A histidine on a beta strand is the landmark of this site on GTPase IMAP family member 9-like, from Veneridae clams. The starting 66-residue minibinder hydrogen bonds to its backbone and gathers several side chains around it.

Target sequence: MSNYVRKIIVVGENGNGKSLTCNTLLGKEIFDGSRRSRTAGCETCYLHTRSVKLWVVDSPGMFEPVSVLAERALEIQNAVKECKDPHAFLIVFKADSRTDERNTNTIEMLRLIFGEVFFKHAIVVVTNAAKFKSDADFQSYRKQGKMSQIVDLCQGRIVRLENKDVTPQKKREMIDKVFALVDNVSRMGNFCYENKELHCHREMLEYHLKHVAANMPVNNQIEEMKRCLRENLQENGSDSGYYEVAKRH

Starting binder: MYVLVIKSRGGPRVVVFLDPDEVDDLDDDELDEYLEEILEEFYDLDDPEDAEIVERIKEAFKRSRR

Co-folded model of the target and the binder:
Amino acid sequence: MSNYVRKIIVVGENGNGKSLTCNTLLGKEIFDGSRRSRTAGCETCYLHTRSVKLWVVDSPGMFEPVSVLAERALEIQNAVKECKDPHAFLIVFKADSRTDERNTNTIEMLRLIFGEVFFKHAIVVVTNAAKFKSDADFQSYRKQGKMSQIVDLCQGRIVRLENKDVTPQKKREMIDKVFALVDNVSRMGNFCYENKELHCHREMLEYHLKHVAANMPVNNQIEEMKRCLRENLQENGSDSGYYEVAKRH
Amino acid sequence: MYVLVIKSRGGPRVVVFLDPDEVDDLDDDELDEYLEEILEEFYDLDDPEDAEIVERIKEAFKRSRR
């Protein structure tokens, strides 16, 4: 049994079961996902038992209800201030139909918030798993469209969860699968997320918040943030060769 | 399960869950050490304001356990 503190940040769109996923991991009904769609900030829970030490950050839902994406992005980025040196990120998707555009925007925003290194610590969590009639149905889902690309970014790390109406045994089995992935990606707690250029990401988000019109379409805001980040990395990369190599990995 | 709700100055609101099996057999000195180990993740024990808050949390916890 692992005895290190598992540090997990949970991200994703509101309504995808992010707070329910946190509650499942904790075995407690702590987070209320309905109020998080409009509230600021992350919520943090620390569970300390003989068998489990778990630090979970439930981040604000992405995209809603803000007109300036950088505002929400800054709140989500604050998760690494609340839970320093996190081991893993859970990217929560719902099994329901979603457009590839929304999935693309989610991934691009996470890249803008946390950097490419984020995906070395990321695990895809698919909620509402009762929708899958069989394992073959789930395997088909993960191989289709943008989901296939997202799973590849996470190096094949994906798990399905049903957060409602499950037996305690089934719940423990799902928790064990998530913890096994967290333990693998964190190398049993010895490999934590780090982005040495995170200040560049934050400066870009702060600039965008102050200077981008609130009525700009989502895709345009994303493209402006990408441009601003690229420029900021060039200006603040005094060791430009090193930063360019880290960005490619 | 014991529950603490804490908020450090400038930090997050944290809900802390503690297992009675780890806590109920501790005497007061052992409990102080146990709680301080957990709370120093959220508070700076060398800061007089934080140290006062930590002492208040420890005393409140001891009262709730009794």
């Amino acid at each position: 049994m692992s005895n290190y503190v598992r540090k997990i940040i949970v991200v994703g769109e509101n309504g995808n079961g992010k707070s329910l996923t946190c509650n499942t991991l904790l075995g407690k009904e702590i987070f209320d996902g309905s109020r998080r769609s409009r509230t600021a900030g992350c919520e943090t829970c620390y569970l300390h038992t003989r068998s489990v030490k778990l630090w979970v950050v439930d981040s604000p839902g992405m995209f809603e209800p803000v007109s300036v994406l950088a505002e929400r992005a800054l709140e989500i980025q604050n998760a690494v201030k609340e839970c320093k040196d996190p081991h893993a990120f859970l990217i929560v998707f719902k099994a329901d139909s979603r457009t590839d555009e929304r999935n693309t925007n989610t991934i691009e925003m996470l890249r803008l918030i946390f950097g490419e290194v984020f995906f070395k610590h990321a695990i895809v969590v698919v909620t509402n798993a009762a929708k899958f009639k069989s394992d073959a149905d789930f395997q088909s889902y993960r191989k289709q469209g943008k989901m296939s690309q997202i799973v590849d970014l996470c190096q094949g790390r994906i798990v399905r969860l049903e957060n409602k109406d499950v037996t305690p045994q089934k719940k423990r089995e799902m928790i064990d699968k998530v913890f096994a992935l967290v333990d693998n990606v964190s190398r049993m707690g010895n490999f934590c997320y780090e982005n040495k250029e995170l200040h560049c990401h934050r400066e870009m988000l702060e600039y965008h918040l102050k200077h981008v019109a609130a009525n700009m379409p989502v895709n345009n805001q994303i493209e402006e943030m990408k441009r601003c980040l690229r420029e900021n990395l060039q200006e603040n990369g005094s060791d430009s060769g090193y930063y360019e190599v880290a960005k490619r990995h | 399960m014991y529950v603490l709700v804490i908020k450090s100055r400038g930090g997050p609101r944290v809900v802390v869950f503690l297992d009675p099996d780890e806590v109920d057999d501790l005497d007061d000195d052992e409990l102080d050490e146990y709680l301080e180990e957990i709370l120093e993740e959220f508070y700076d024990l060398d800061d007089p304001e934080d140290a006062e808050i930590v002492e208040r949390i420890k005393e409140a916890f001891k009262r709730s356990r009794r």

The histidine is target H48. The binder's second strand pairs with target T44, Y46 and H48, while its second helix covers target Y46, H48 and W55. All structures here are predicted, and every verdict on binding is computed from them, not measured.

## Round 1: L18R

Benchmarked against the starting design, L18R ranks lower for predicted binding. Binder L18, on strand 2, rests against target H48. The arginine variant has no reliable modelled placement, so a poor fit for a long, charged side chain here is only an inference. Leucine stays.

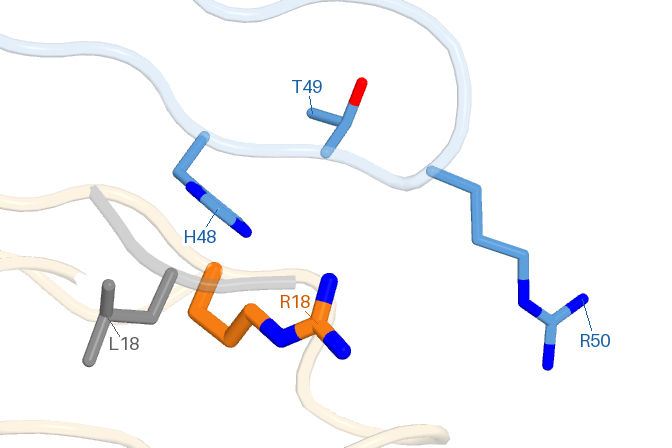
L18R beside target H48, T49 and R50, with the old side chain gray, the new one orange and target residues blue. The close-ups each come from a single predicted structure, whose polar contacts are dashed; a bond that most other predictions lack is treated as absent in the text.

## Round 2: G10Y

In the G10Y variant, predicted recognition of the target is better. The loop glycine has no lasting contact, whereas tyrosine lies against target K81 and E82, probably adding useful buried surface. Binder S8 and Y34 also gain hydrogen bonds to target E82 and H48 respectively, while binder P12 loses its contact with E82. G10Y carries forward.

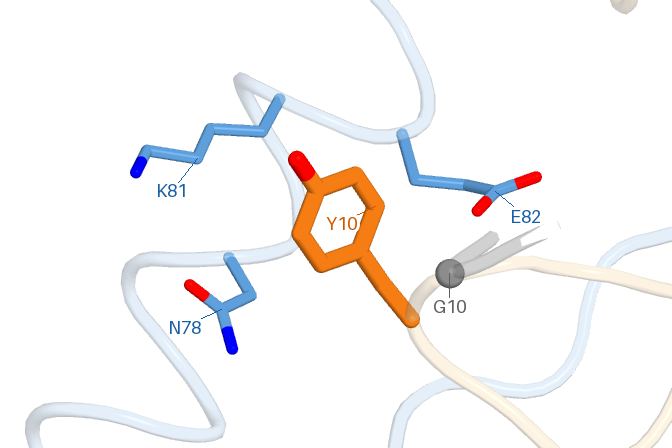
G10Y with target N78, K81 and E82, the old binder overlaid on the new pose.

## Round 3: F17L

Checked in silico, F17L looks like a binder upgrade. On strand 2, leucine keeps the ring's contacts with target K28, I30, C45 and L47, along with the backbone bonds to target Y46 and H48. Binder V15 now reaches target C45, suggesting that the smaller side chain lets the strand settle more snugly. F17L joins the running best.

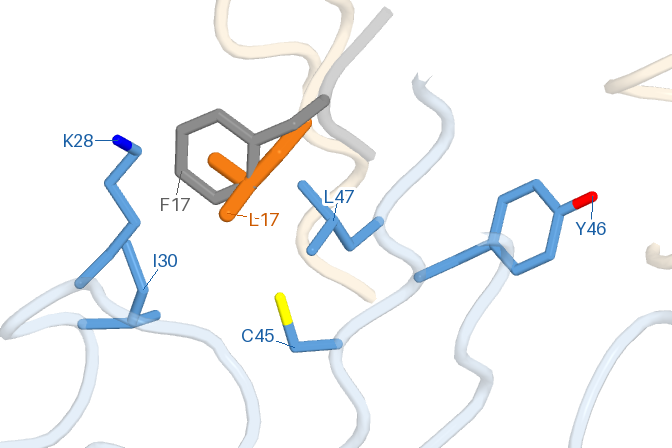
F17L among target K28, I30, C45, Y46 and L47.

## Round 4: V3R

The V3R substitution is roughly neutral for predicted affinity. Neither residue at this strand 1 position engages the target consistently. Elsewhere, binder Y10 picks up target N78, while hydrogen bonds from binder D21 to target R50 and binder E22 to target H48 drop out. Valine stays.

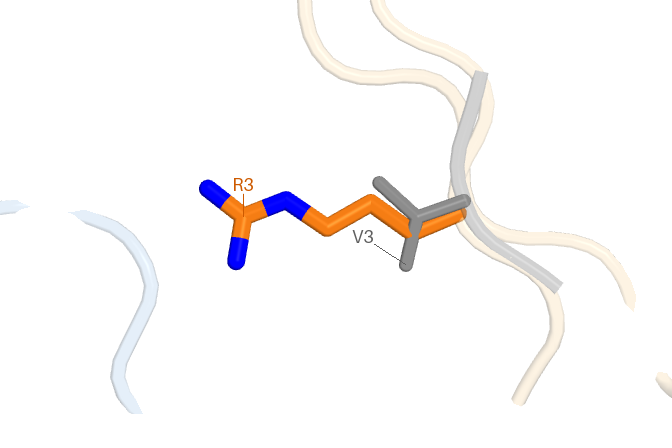
V3R, with no target residue near enough to draw.

## Round 5: I53T

Against the running best, I53T ranks about equally for computed binding. This helix 3 position makes no stable target contact with either side chain, which probably explains the indifference to polarity. The mutation is not kept.

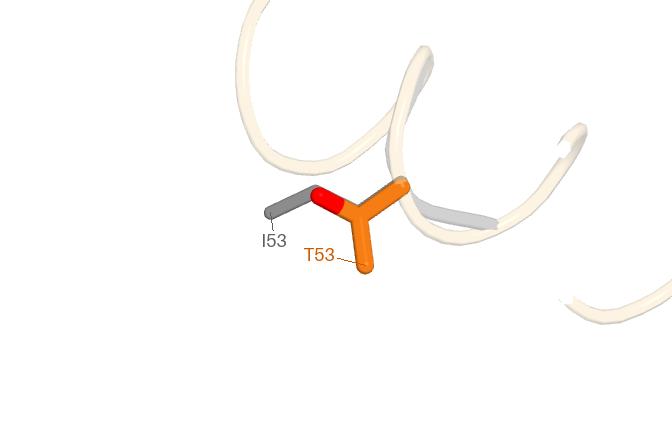
I53T, with no target residue in drawing range.

## Round 6: E41S and F42E

With E41S and F42E together, modelled recognition is far poorer. On helix 2, binder E41 leans on target W55, and F42 on target Y46 and W55. Afterwards, S41 only grazes target K7, and E42 keeps W55 and forms a salt bridge with K7 but leaves Y46. Binder V16 also loses Y46, and binder D21 its bond to target R50, though binder R13 gains one to the backbone of target I30.

Putting a charge on an aromatic patch is the likely cost, but neither mutation is isolated. Both are dropped.

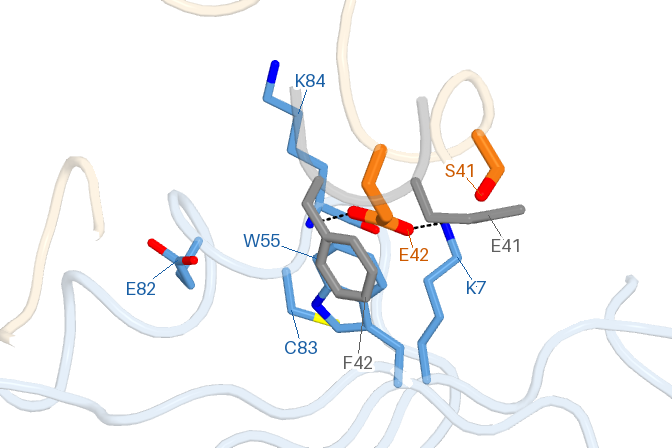
E41S and F42E with target K7, W55 and E82 to K84, the old binder overlaid on the new pose.

## Round 7: P12S

In silico, P12S looks like an upgrade. Proline on strand 2 only brushes target C42 and E43, while serine hydrogen bonds to target E82. That bond may help, as may replacing a rigid ring, generally awkward in strands, with a small, flexible residue. This becomes the running best.

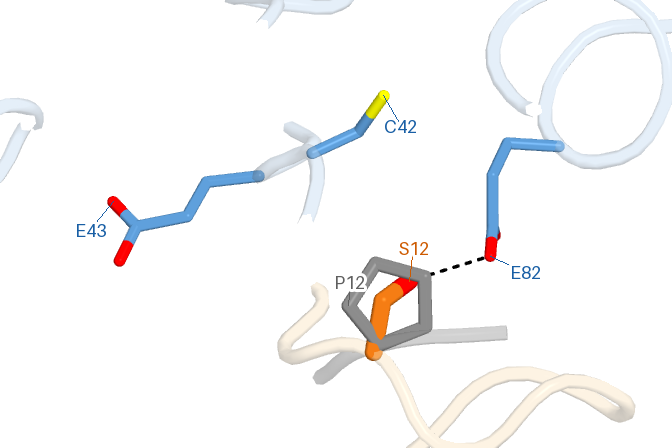
P12S near target C42, E43 and E82.

## Round 8: S12V

The S12V substitution reduces predicted affinity. Valine touches target C42, E43 and E82 but gives up the hydrogen bond. A branched, nonpolar group probably suits this acidic spot poorly, and losing a like-charge approach between binder R13 and target R35 does not rescue it. Serine stays.

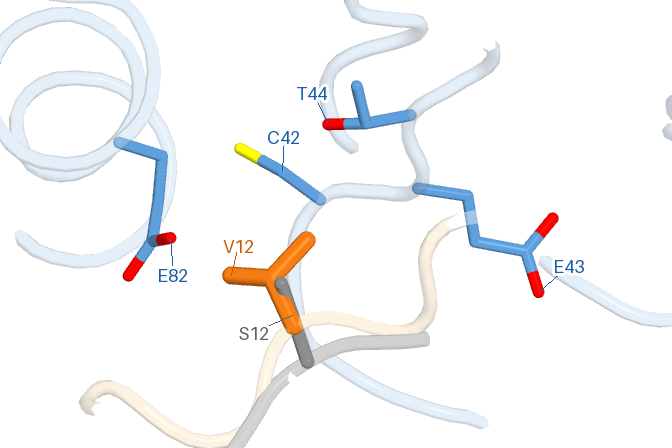
S12V with target C42, E43, T44 and E82.

## Round 9: Y10I and S12G

Benchmarked against the running best, Y10I with S12G ranks about level for predicted binding. In the loop, isoleucine keeps target K81 and E82 and adds N78. Glycine loses the bond to E82 and only skims it and target C42. Either smallness matters more than the bond at binder position 12, or isoleucine compensates. Neither mutation is adopted.

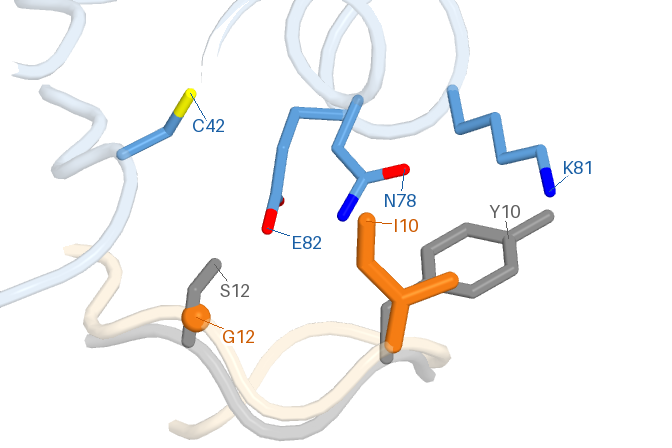
Y10I and S12G with target C42, N78, K81 and E82.

## Round 10: F42Y

In the F42Y variant, predicted recognition is far poorer. The helix 2 ring keeps target W55 but leaves Y46, instead hydrogen bonding to the side chain and backbone of target E82. Binder S12 gains a bond to the backbone of target C42, and binder E41 a salt bridge with target K7.

As in round 6, new polar contacts accompany a large setback, suggesting that a nonpolar ring across both target aromatics is worth more. Phenylalanine stays.

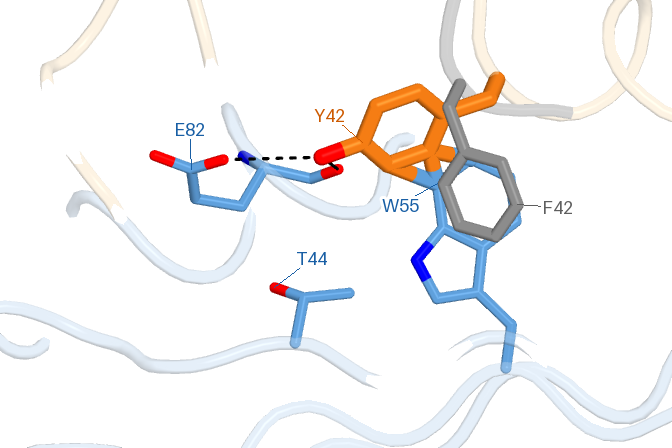
F42Y with target T44, W55 and E82, the old binder overlaid on the new pose.

## Round 11: D25E and E41N

Checked computationally, D25E plus E41N looks like an upgrade. On helix 1, binder D25 has no regular partner, but the longer glutamate forms a salt bridge with target R50. On helix 2, asparagine keeps the contact with target W55. The bridge is a plausible explanation, though the credit cannot be separated. Both carry forward.

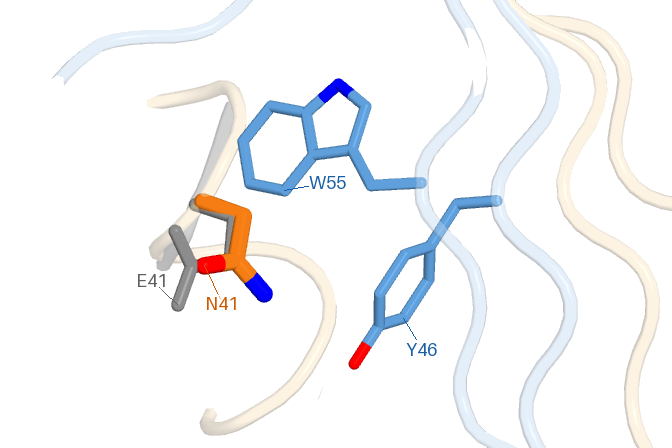
E41N beside target Y46 and W55.

## Round 12: Y34F

The Y34F substitution is about neutral for modelled affinity. The helix 2 ring still sits against target H48 but loses its hydrogen bond to it, so the hydroxyl appears dispensable. The running best keeps tyrosine.

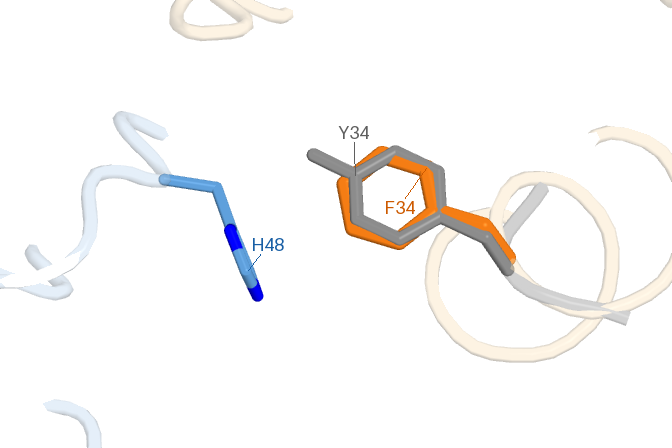
Y34F beside target H48.

## Round 13: S8N

Compared with the running best, S8N ranks about equally for predicted binding. Both side chains hydrogen bond from strand 1 to target E82, so either donor seems adequate. Serine is retained.

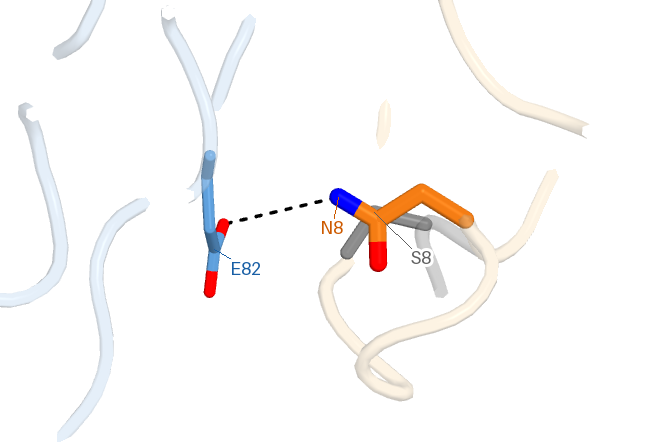
S8N beside target E82.

## Round 14: E37D and R63E

With E37D and R63E, computed recognition is essentially unchanged. These positions, on helices 2 and 3, hold no persistent target contact before or after, which may be why even a charge reversal passes unnoticed. Neither is kept.

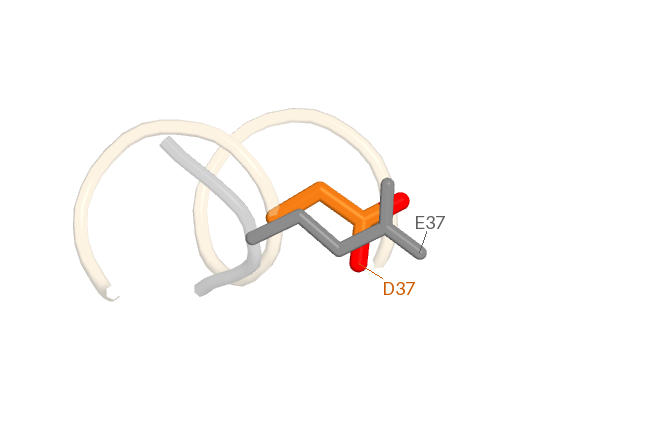
E37D, with no target residue close enough to show.

## Round 15: R13Y and I38K

Together, R13Y and I38K sharply reduce predicted affinity. On strand 2, tyrosine preserves the backbone bond to target T44. On helix 2, lysine still contacts target Y46 and H48, but brings a charge where isoleucine is nonpolar. Binder D19 and E22 lose their hydrogen bonds to H48, and binder D21 its bond to target R50. New bonds link binder E22 to the R50 backbone and binder N41 to Y46.

Lysine may unsettle the network around H48, but R13Y could share the blame. Both are dropped.

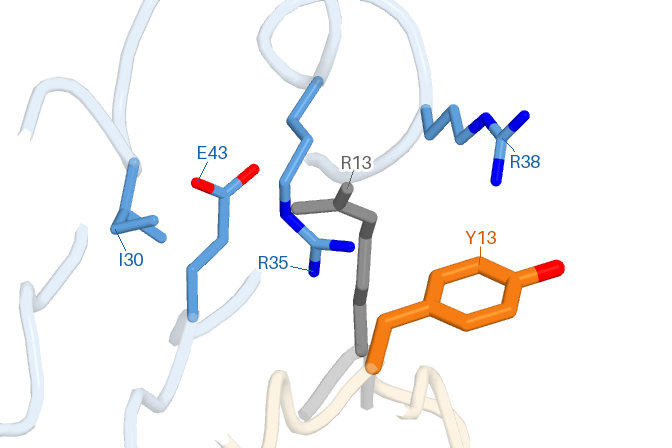
R13Y with target I30, R35, R38 and E43.

## The overall best and what the target favors

The best design carries G10Y, P12S, F17L, D25E and E41N. It ranks far above the start for predicted binding, with a confidently modelled interface.

Final binder: MYVLVIKSRYGSRVVVLLDPDEVDELDDDELDEYLEEILENFYDLDDPEDAEIVERIKEAFKRSRR

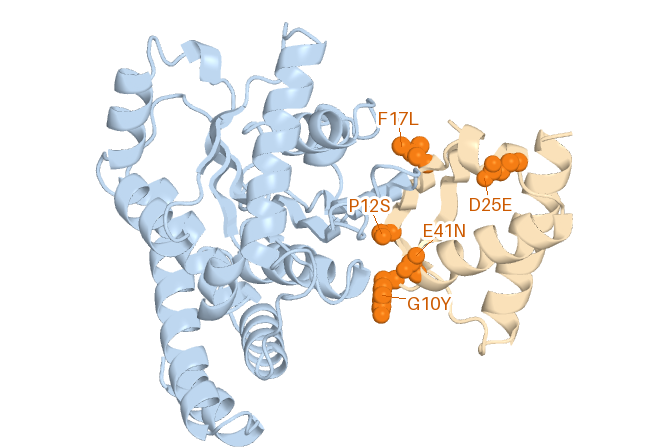
The final complex, with the target pale blue, the binder pale orange and side chains that differ from the start as orange spheres.

The predictions favor a binder whose backbone at positions 13, 15, 17 and 19 pairs with target T44, Y46 and H48. Along that strand, leucine is preferred to phenylalanine at 17, and to arginine at 18. Helix 2 should cover target Y46, H48 and W55 with nonpolar surface, supplied by binder F42 and probably I38, while either tyrosine or phenylalanine serves at 34.

Near target K81 and E82, the models favor a substantial side chain at binder position 10 and a small one such as serine at 12, and accept serine or asparagine at 8. At the other end, binder E22 and E25 give target R50 acidic company.

The changes to avoid, by these predictions, are a hydroxyl or charge at binder position 42, valine or proline at 12, and probably positive charge beside target H48. Extra hydrogen bonds and salt bridges do not appear to repay the loss of aromatic packing on target Y46.